The target was a LytTR family transcriptional regulator from Carboxylicivirga, possibly one domain of the full protein.

Target sequence: MKKSTLILECQNQVQRIKCQHIVYLQYQQGAIRIWLNNNTQKQHSKSLRVVEQSLPDNFVKINRNVIINLHYLSAYFKTSQKVVLENGVEFDVSRRNASPLLGKILLLT

Starting binder, a nanobody numbered sequentially along its chain: EVQLVESGGGLVQAGESLRLSCAASGSLFNVFLMGWYRQPPGKQREGVAAILSGGSAVYAESVKGRFAISKANAKNTVYLQMNSLRPEDTAVYYCKVALRFDDYWGQGTQVTVSS

Here is the predicted structure of the unmutated complex.
Amino acid sequence: MKKSTLILECQNQVQRIKCQHIVYLQYQQGAIRIWLNNNTQKQHSKSLRVVEQSLPDNFVKINRNVIINLHYLSAYFKTSQKVVLENGVEFDVSRRNASPLLGKILLLT
Amino acid sequence: EVQLVESGGGLVQAGESLRLSCAASGSLFNVFLMGWYRQPPGKQREGVAAILSGGSAVYAESVKGRFAISKANAKNTVYLQMNSLRPEDTAVYYCKVALRFDDYWGQGTQVTVSS
Repeated sequence: MKKSTLILECQNQVQRIKCQHIVYLQYQQGAIRIWLNNNTQKQHSKSLRVVEQSLPDNFVKINRNVIINLHYLSAYFKTSQKVVLENGVEFDVSRRNASPLLGKILLLT
Repeated sequence: EVQLVESGGGLVQAGESLRLSCAASGSLFNVFLMGWYRQPPGKQREGVAAILSGGSAVYAESVKGRFAISKANAKNTVYLQMNSLRPEDTAVYYCKVALRFDDYWGQGTQVTVSS
């Protein structure tokens, strides 16, 4: 079974987030911010690396702080190394993540 | 439901060109990617080129500089221009449309490149 739910635990509480609702995840100021397709966010103190292990294959890290959901990817500009998501948000793609991003676009979508 | 109709395959000599077409119809909501994949004889299907909803194109290294993907939005049609064809490009070429939760595939069109 493919992973369909991200499970987050905080102070004996468990959050369940359907992965299909996640547009991107961003580590910022000591926390992961999870942006949803309803224009809301959830926040958690886990590292990006730990959360990445719980995400299905359509999620890809594009720089040290950001994981995007490929199902919401609108554009990838190789010259400027930027992605644009369906909601208009832009992120830079780091050099080390550029090749893996291209591979995932062709393979996993 | 989405229907895909591929055309443009055939037999050509090495160095020649072909243009593949894929016309998409049906429920085309939330399409994030349209692309071309190929299955060489006796090998696994592999990605060739894709175009994102915002117009950006992505290519496999083996075809970069030789193949060009484009899209005619008014016709819901994606094209693959294949230049400088080589015998190793011989494969069945498949069109794919990826919606957020579903993938749709065409029937495939044979491309054969003789030396």

Every structure and every binding outcome below was calculated; nothing was measured at the bench.

The first step made two replacements in CDR3 of the binder, K96R and R100H. Under K96R and R100H, the affinity of this binder was predicted to move upward. In the starting design K96 only grazed the target's T109, while R96 formed a side-chain hydrogen bond to the backbone of T109. R100 had packed on the target's H71 and Y72, hydrogen-bonded to H71 through both its backbone and its side chain, and paired its charge with E86. H100 kept both hydrogen bonds to H71, now packed on Y72 and E86, and replaced the salt bridge with a hydrogen bond to E86. A plausible reading is that histidine, though smaller, was still polar enough to serve E86, but the two replacements were not separated. The double variant became the reference.

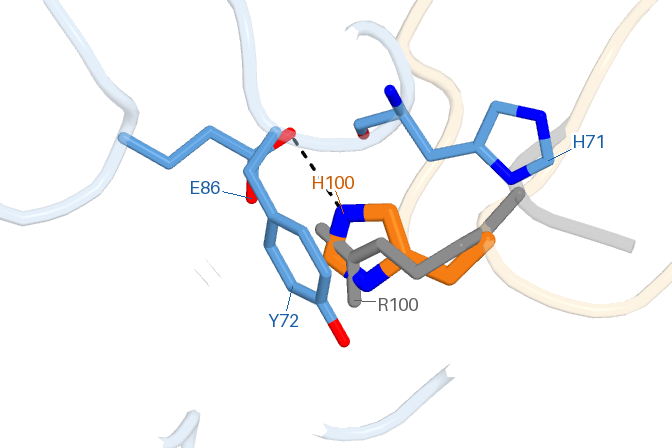
R100H in close-up, with the old side chain in gray, the new one in orange and the target residues H71, Y72 and E86 in blue. Dashes in these pictures mark polar contacts in a single prediction; only those that persist from model to model count as bonds in the text.

The second step combined L33K in CDR1, S56N in CDR2 and F101I in CDR3. The L33K, S56N, F101I variant of the binder was predicted to engage the target far less strongly than the reference did. L33 had made only slight contact with the target's I105. S56 had packed on A75 and hydrogen-bonded through its side chain to the backbone of Y76, and F101 had packed on Q20. The model could not place the variant reliably, so its new contacts could not be read. Lysine probably suited the greasy neighborhood of I105 poorly, though any of the three could have done the damage. The reference stayed as it was.

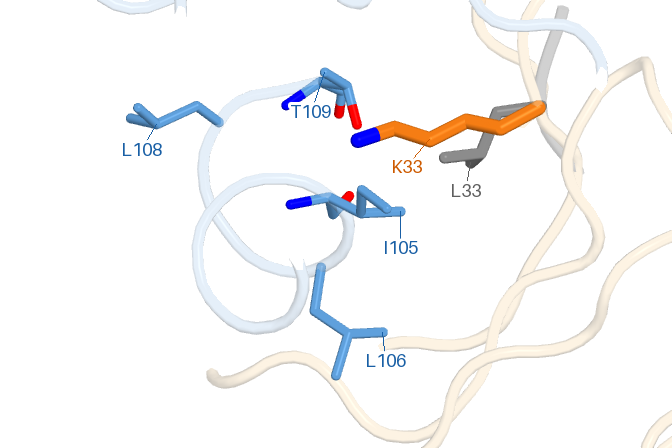
L33K in close-up, the variant laid onto the earlier design's pose, with target residues I105, L106, L108 and T109.

The third step was a single replacement in CDR3, F101Y. Binding with F101Y was predicted to hold, at about the level of the reference. F101 had packed on the target's Q20. Y101 packed on Q20 and also on H71, and its side chain added a hydrogen bond to the backbone of Q20. The aromatic ring was kept, which may be why nothing was lost; the contacts did not explain why the extra hydrogen bond brought no gain. The reference kept F101.

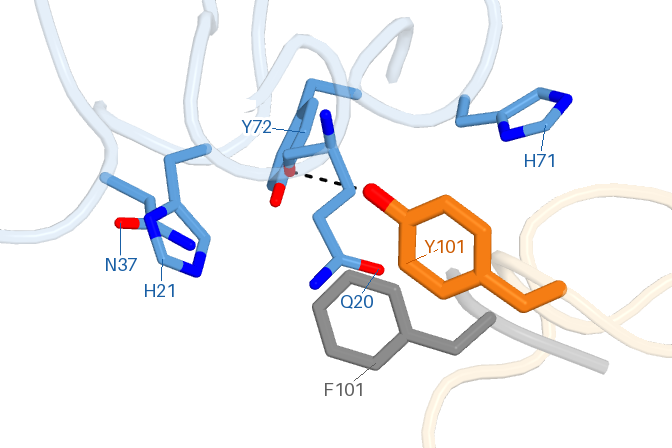
F101Y in close-up, with target residues Q20, H21, N37, H71 and Y72.

The fourth step brought F101Y back together with Y59P in CDR2 and R96K in CDR3, the last restoring the starting residue. With Y59P, R96K and F101Y applied, binding to the target was presumably enhanced. Residue 59 brushed the target's L106 both before and after. K96 gave up the hydrogen bond R96 had made to the backbone of T109 and touched L108 and T109 only lightly. Y101 packed on Q20 and this time hydrogen-bonded to N37, while S56 lost its packing on A75. F101Y alone had made no difference, so the gain came from another replacement or from the combination, and the contacts did not say which. All three were carried into the new reference.

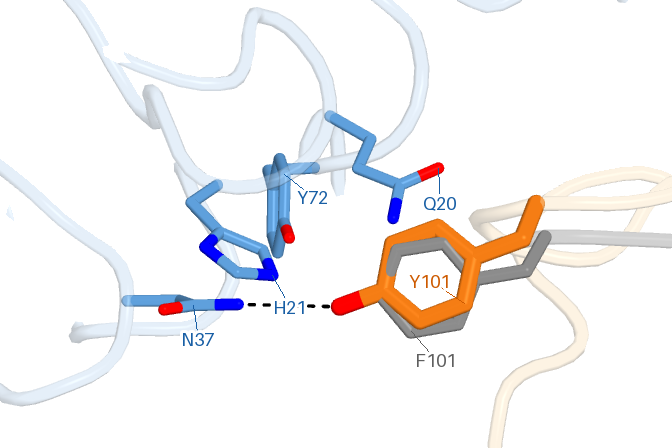
F101Y in close-up, as modelled in the fourth step, with target residues Q20, H21, N37 and Y72.

The fifth step paired L52E in CDR2 with Y101Q in CDR3. Following L52E and Y101Q, this binder was predicted to bind the target far less tightly. L52 had packed on a strand-edge stretch of the target, L73, S74 and A75, and Y101 had held Q20 and N37. No trustworthy placement came out for the variant. A negative charge was probably a poor substitute for leucine against L73 and A75, and glutamine also lacked the tyrosine ring, but the step did not show which mattered more. The reference was unchanged.

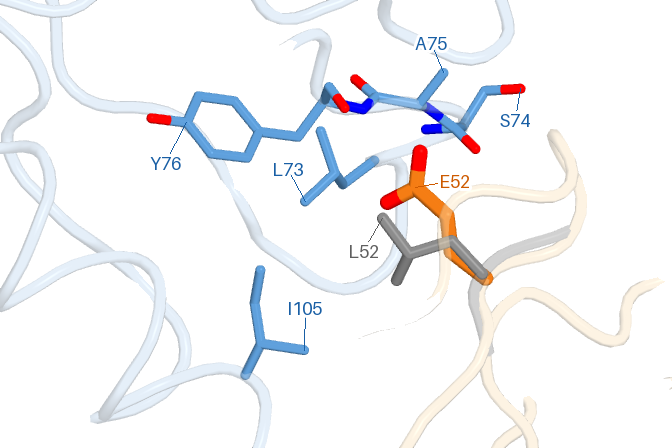
L52E in close-up, the variant laid onto the earlier design's pose, with target residues L73, S74, A75, Y76 and I105.

The sixth step changed one CDR2 residue, S53N. Mutant S53N; the target binding was predicted to be diminished. S53 had made light contact with the target's L73 and S74, and N53 kept only the light contact with S74. The larger polar side chain may have fitted less comfortably beside L73. S53 was retained.

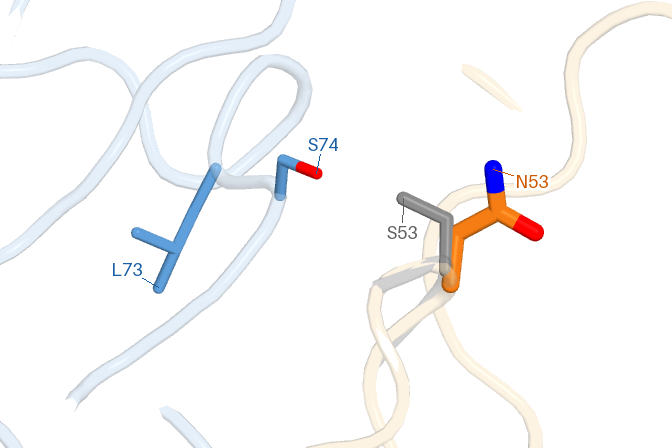
S53N in close-up, with target residues L73 and S74.

The seventh step made three replacements in CDR3: K96Y, H100I and Y101H. Under K96Y, H100I and Y101H, the affinity of this binder was predicted to move sharply downward. K96 had been a light neighbor of L108 and T109. H100 had hydrogen-bonded to H71 and E86 and packed on Y72 and E86, and Y101 had packed on Q20 and hydrogen-bonded to N37. The variant's position on the target was too uncertain to interpret. Isoleucine has no side-chain group able to hydrogen-bond with E86, a likely part of the loss, though the other two changes could have contributed. The reference stood.

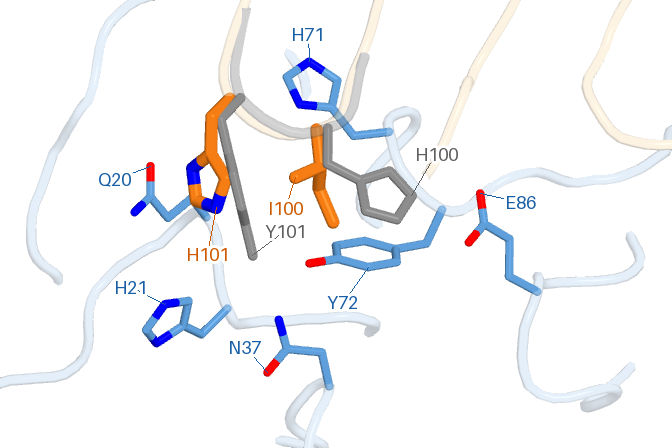
H100I and Y101H in close-up, the variant laid onto the earlier design's pose, with target residues Q20, H21, N37, H71, Y72 and E86.

The eighth step joined F32E in CDR1, A57P in CDR2 and Y101F in CDR3. The F32E, A57P, Y101F variant of the binder was predicted to engage the target far less strongly than the reference did. F32 had packed on the target's L70 and H71, A57 had no lasting contact, and Y101 had its packing on Q20 and its hydrogen bond to N37. The prediction again lacked a dependable pose. Glutamate put a charge where an aromatic ring had lain against L70, a probable contributor, but the trio was not taken apart. None of it was carried forward.

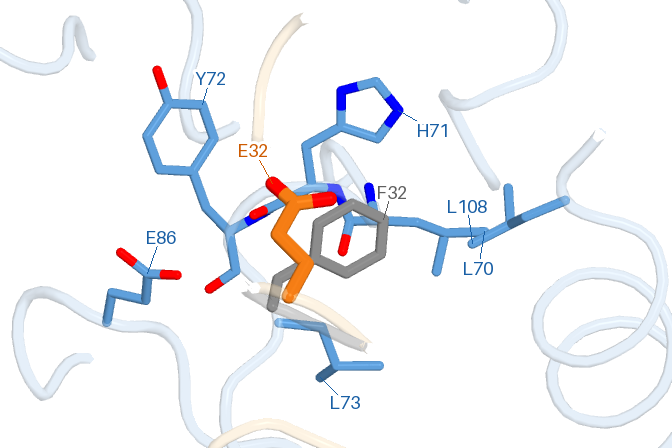
F32E in close-up, the variant laid onto the earlier design's pose, with target residues L70, H71, Y72, L73, E86 and L108.

The ninth step was A50L alone, in CDR2. Binding with A50L was predicted to worsen by a wide margin. A50 had only skimmed the target's I105 and L106. L50 packed on both, yet the nearby V58 lost its packing on L102. The extra bulk probably crowded a snug spot, so more contact at one residue did not mean a better interface. The reference kept A50.

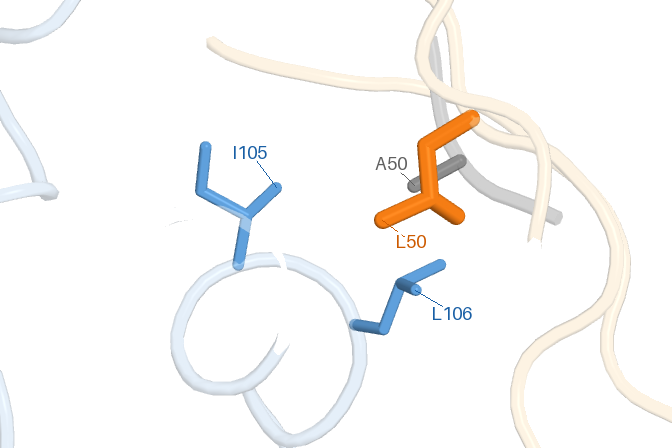
A50L in close-up, with target residues I105 and L106.

The tenth step was L99R alone, in CDR3. With L99R applied, binding to the target was presumably enhanced. Neither L99 nor R99 made a steady contact with the target, so the contacts did not explain the gain. R99 was carried into the new reference.

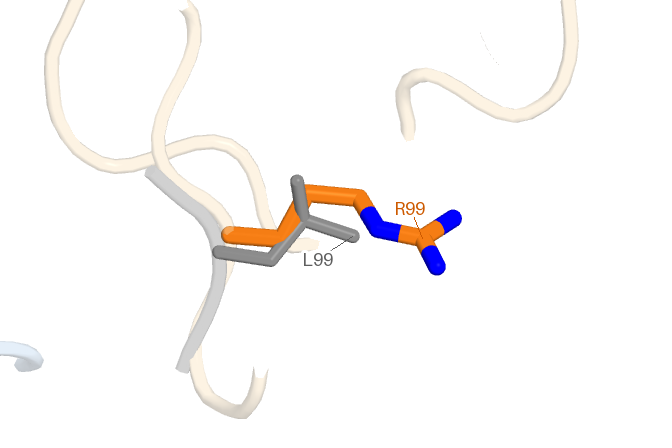
L99R in close-up, with no target residue close enough to be drawn.

The eleventh step combined F32S in CDR1, L52I in CDR2 and Y101W in CDR3. Following F32S, L52I and Y101W, this binder was predicted to bind the target far less tightly. In the reference F32 packed on L70, H71 and L108, L52 on L73, S74 and A75, and Y101 on Q20 with a hydrogen bond to N37. No pose for the variant could be relied on. Serine was too small to replace the ring of F32, which probably hurt, but the shares of the other two stayed unknown. The reference was left alone.

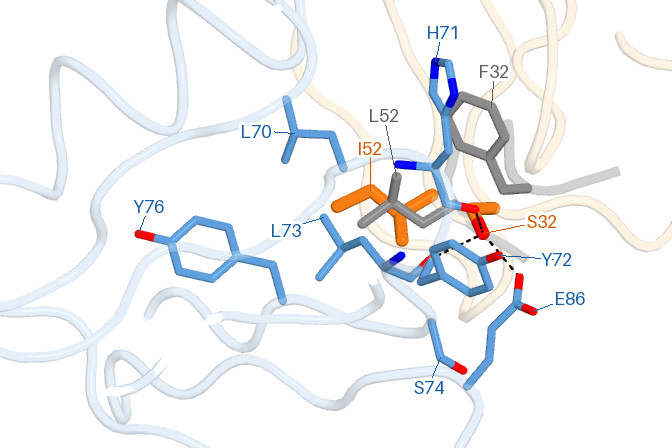
L52I and F32S in close-up, with target residues L70, H71, Y72, L73, S74, Y76 and E86.

The twelfth step made the replacements F32I in CDR1, G55N in CDR2 and D103K in CDR3. Mutant F32I, G55N, D103K; the target binding was predicted to be diminished. I32 still packed on H71 but no longer on L70 or L108. G55 had lightly touched S74, and N55 had no lasting contact. D103 had met T109 in passing, and K103 did the same with L108 and T109. Elsewhere the binder's E61 gained a salt bridge with the target's K78, which did not rescue the variant. The narrower reach of isoleucine compared with phenylalanine is one likely reason. The reference did not change.

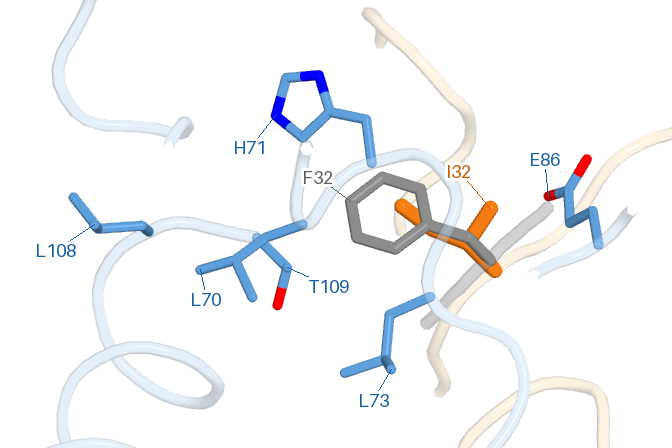
F32I in close-up, with target residues L70, H71, L73, E86, L108 and T109.

The thirteenth step changed two serines of CDR2, S53T and S56P. Under S53T and S56P, the affinity of this binder was predicted to move far downward. The whole binder shifted on the target. T53 packed on A75 and formed a backbone-to-backbone hydrogen bond with Y76. P56 packed on Y76 and K78 but lost the side-chain hydrogen bond that S56 had made to the backbone of Y76, since proline's side chain cannot form one. F32 left L70 and H71 for L73, Y37 moved onto T109, and L52 traded L73 for I105. Which serine mattered more was not resolved, and both were kept.

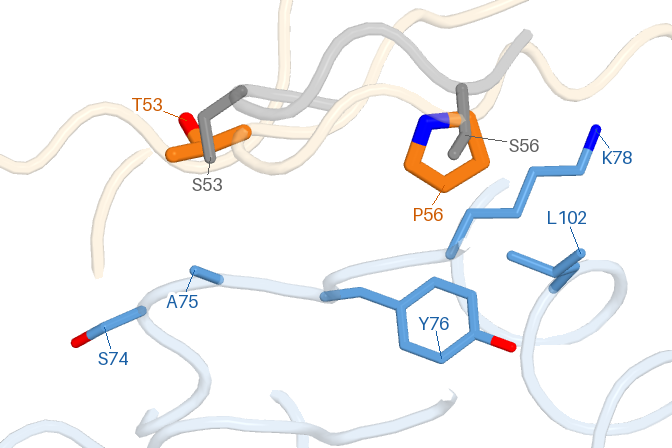
S56P and S53T in close-up, the old binder laid onto the new pose, with target residues S74, A75, Y76, K78 and L102.

The fourteenth step paired L52V in CDR2 with H100N in CDR3. The L52V, H100N variant of the binder was predicted to engage the target far less strongly than the reference did. L52 had packed on L73, S74 and A75. H100 had hydrogen-bonded to H71 through its backbone and to E86, and had packed on Y72 and E86. The modelled pose was not firm enough to read. Both new side chains were smaller, which may have left them short of those partners. The reference remained.

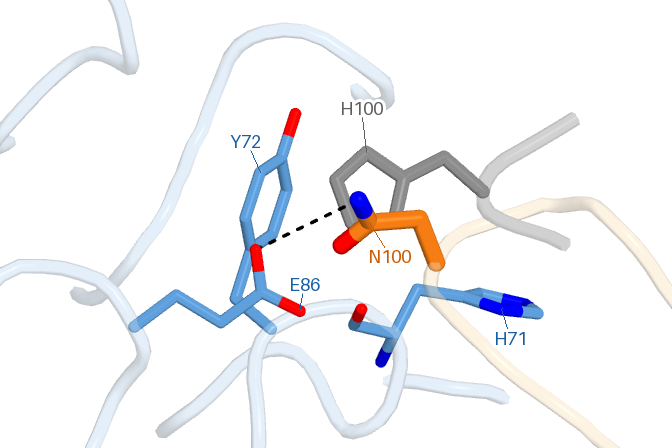
H100N in close-up, with target residues H71, Y72 and E86.

The fifteenth step was Y101S alone, in CDR3. Binding with Y101S was predicted to worsen. Y101 had packed on Q20 and hydrogen-bonded to N37, whereas S101 had no steady contact. H100 picked up packing on H71, without making up the difference. Serine was probably too small to reach what the tyrosine had held. Y101 stayed.

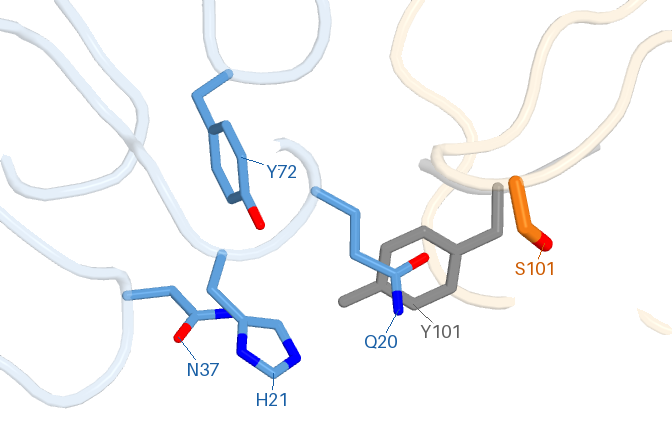
Y101S in close-up, with target residues Q20, H21, N37 and Y72.

The sixteenth step was G54I alone, in CDR2. With G54I applied, binding to the target was presumably reduced. The backbone-to-backbone hydrogen bond between residue 54 and the target's S74 survived, and I54 added packing on S74 and A75. The added bulk may have strained a close approach that glycine allowed. G54 was kept.

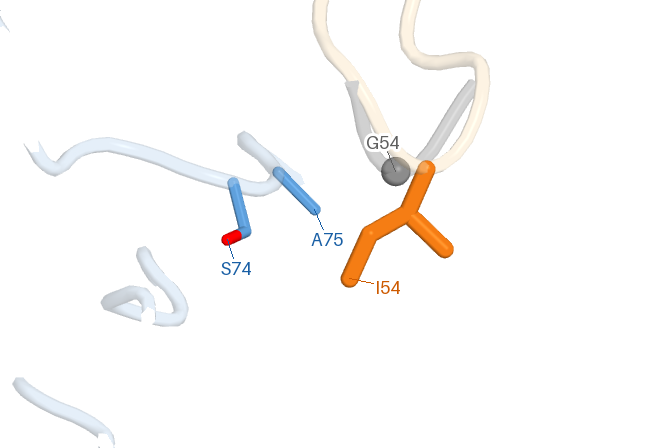
G54I in close-up, with target residues S74 and A75.

The best design was therefore the reference set at the tenth step, which differed from the start by Y59P, L99R, R100H and F101Y. It was predicted to bind far better than the starting design, with a confidently modelled interface.

Final binder sequence: EVQLVESGGGLVQAGESLRLSCAASGSLFNVFLMGWYRQPPGKQREGVAAILSGGSAVPAESVKGRFAISKANAKNTVYLQMNSLRPEDTAVYYCKVARHYDDYWGQGTQVTVSS

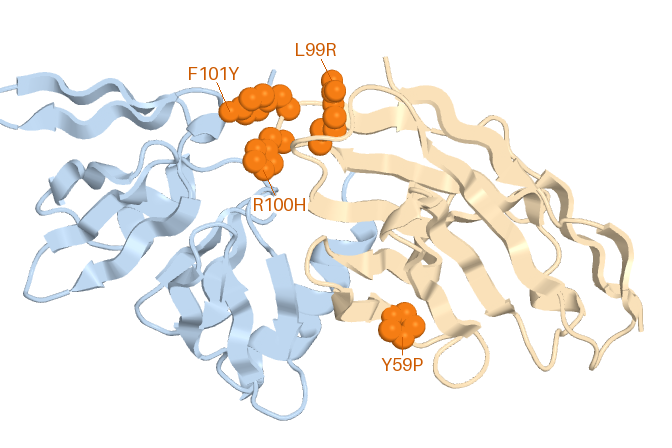
The whole final complex, with the target in pale blue, the binder in pale orange and the side chains that differ from the start as orange spheres.

Taken together, the predictions favored a binder that met this target with a few well-fitted side chains. In CDR2 they favored leucine at 52 against L73, S74 and A75; glutamate, isoleucine and valine all fared far worse there, though always beside other changes. They favored small residues at 50, 53 and 54, where A50L, S53N and G54I each lost ground alone, two of them despite added packing. Serine at 56, bonded to the backbone of Y76, also looked worth keeping, with the doubt that its replacements were never tested singly. In CDR1 they favored phenylalanine at 32, lying on L70, H71 and L108; a charge, a small polar residue and isoleucine all came with losses, again in company.

In CDR3, position 100 wanted a side chain able to hydrogen-bond with E86, and histidine did this in the best design. Position 101 wanted a large aromatic residue over Q20: phenylalanine and tyrosine were level in the one direct comparison, and serine was worse on its own. Tryptophan and histidine there appeared only in losing combinations, so aromaticity alone may not be enough. Lysine or arginine served at 96, where K96 hydrogen-bonded to the backbone of L108 in the final model. Arginine at 99 helped for reasons the contacts did not show. Y37 and V58, which packed on L106 and on L102, I105 and L106, were never varied, so keeping them is the cautious choice. What the predictions advised against was bulk in the tight parts of CDR2, charge in place of greasy or aromatic contacts, and the assumption that more contact means tighter binding.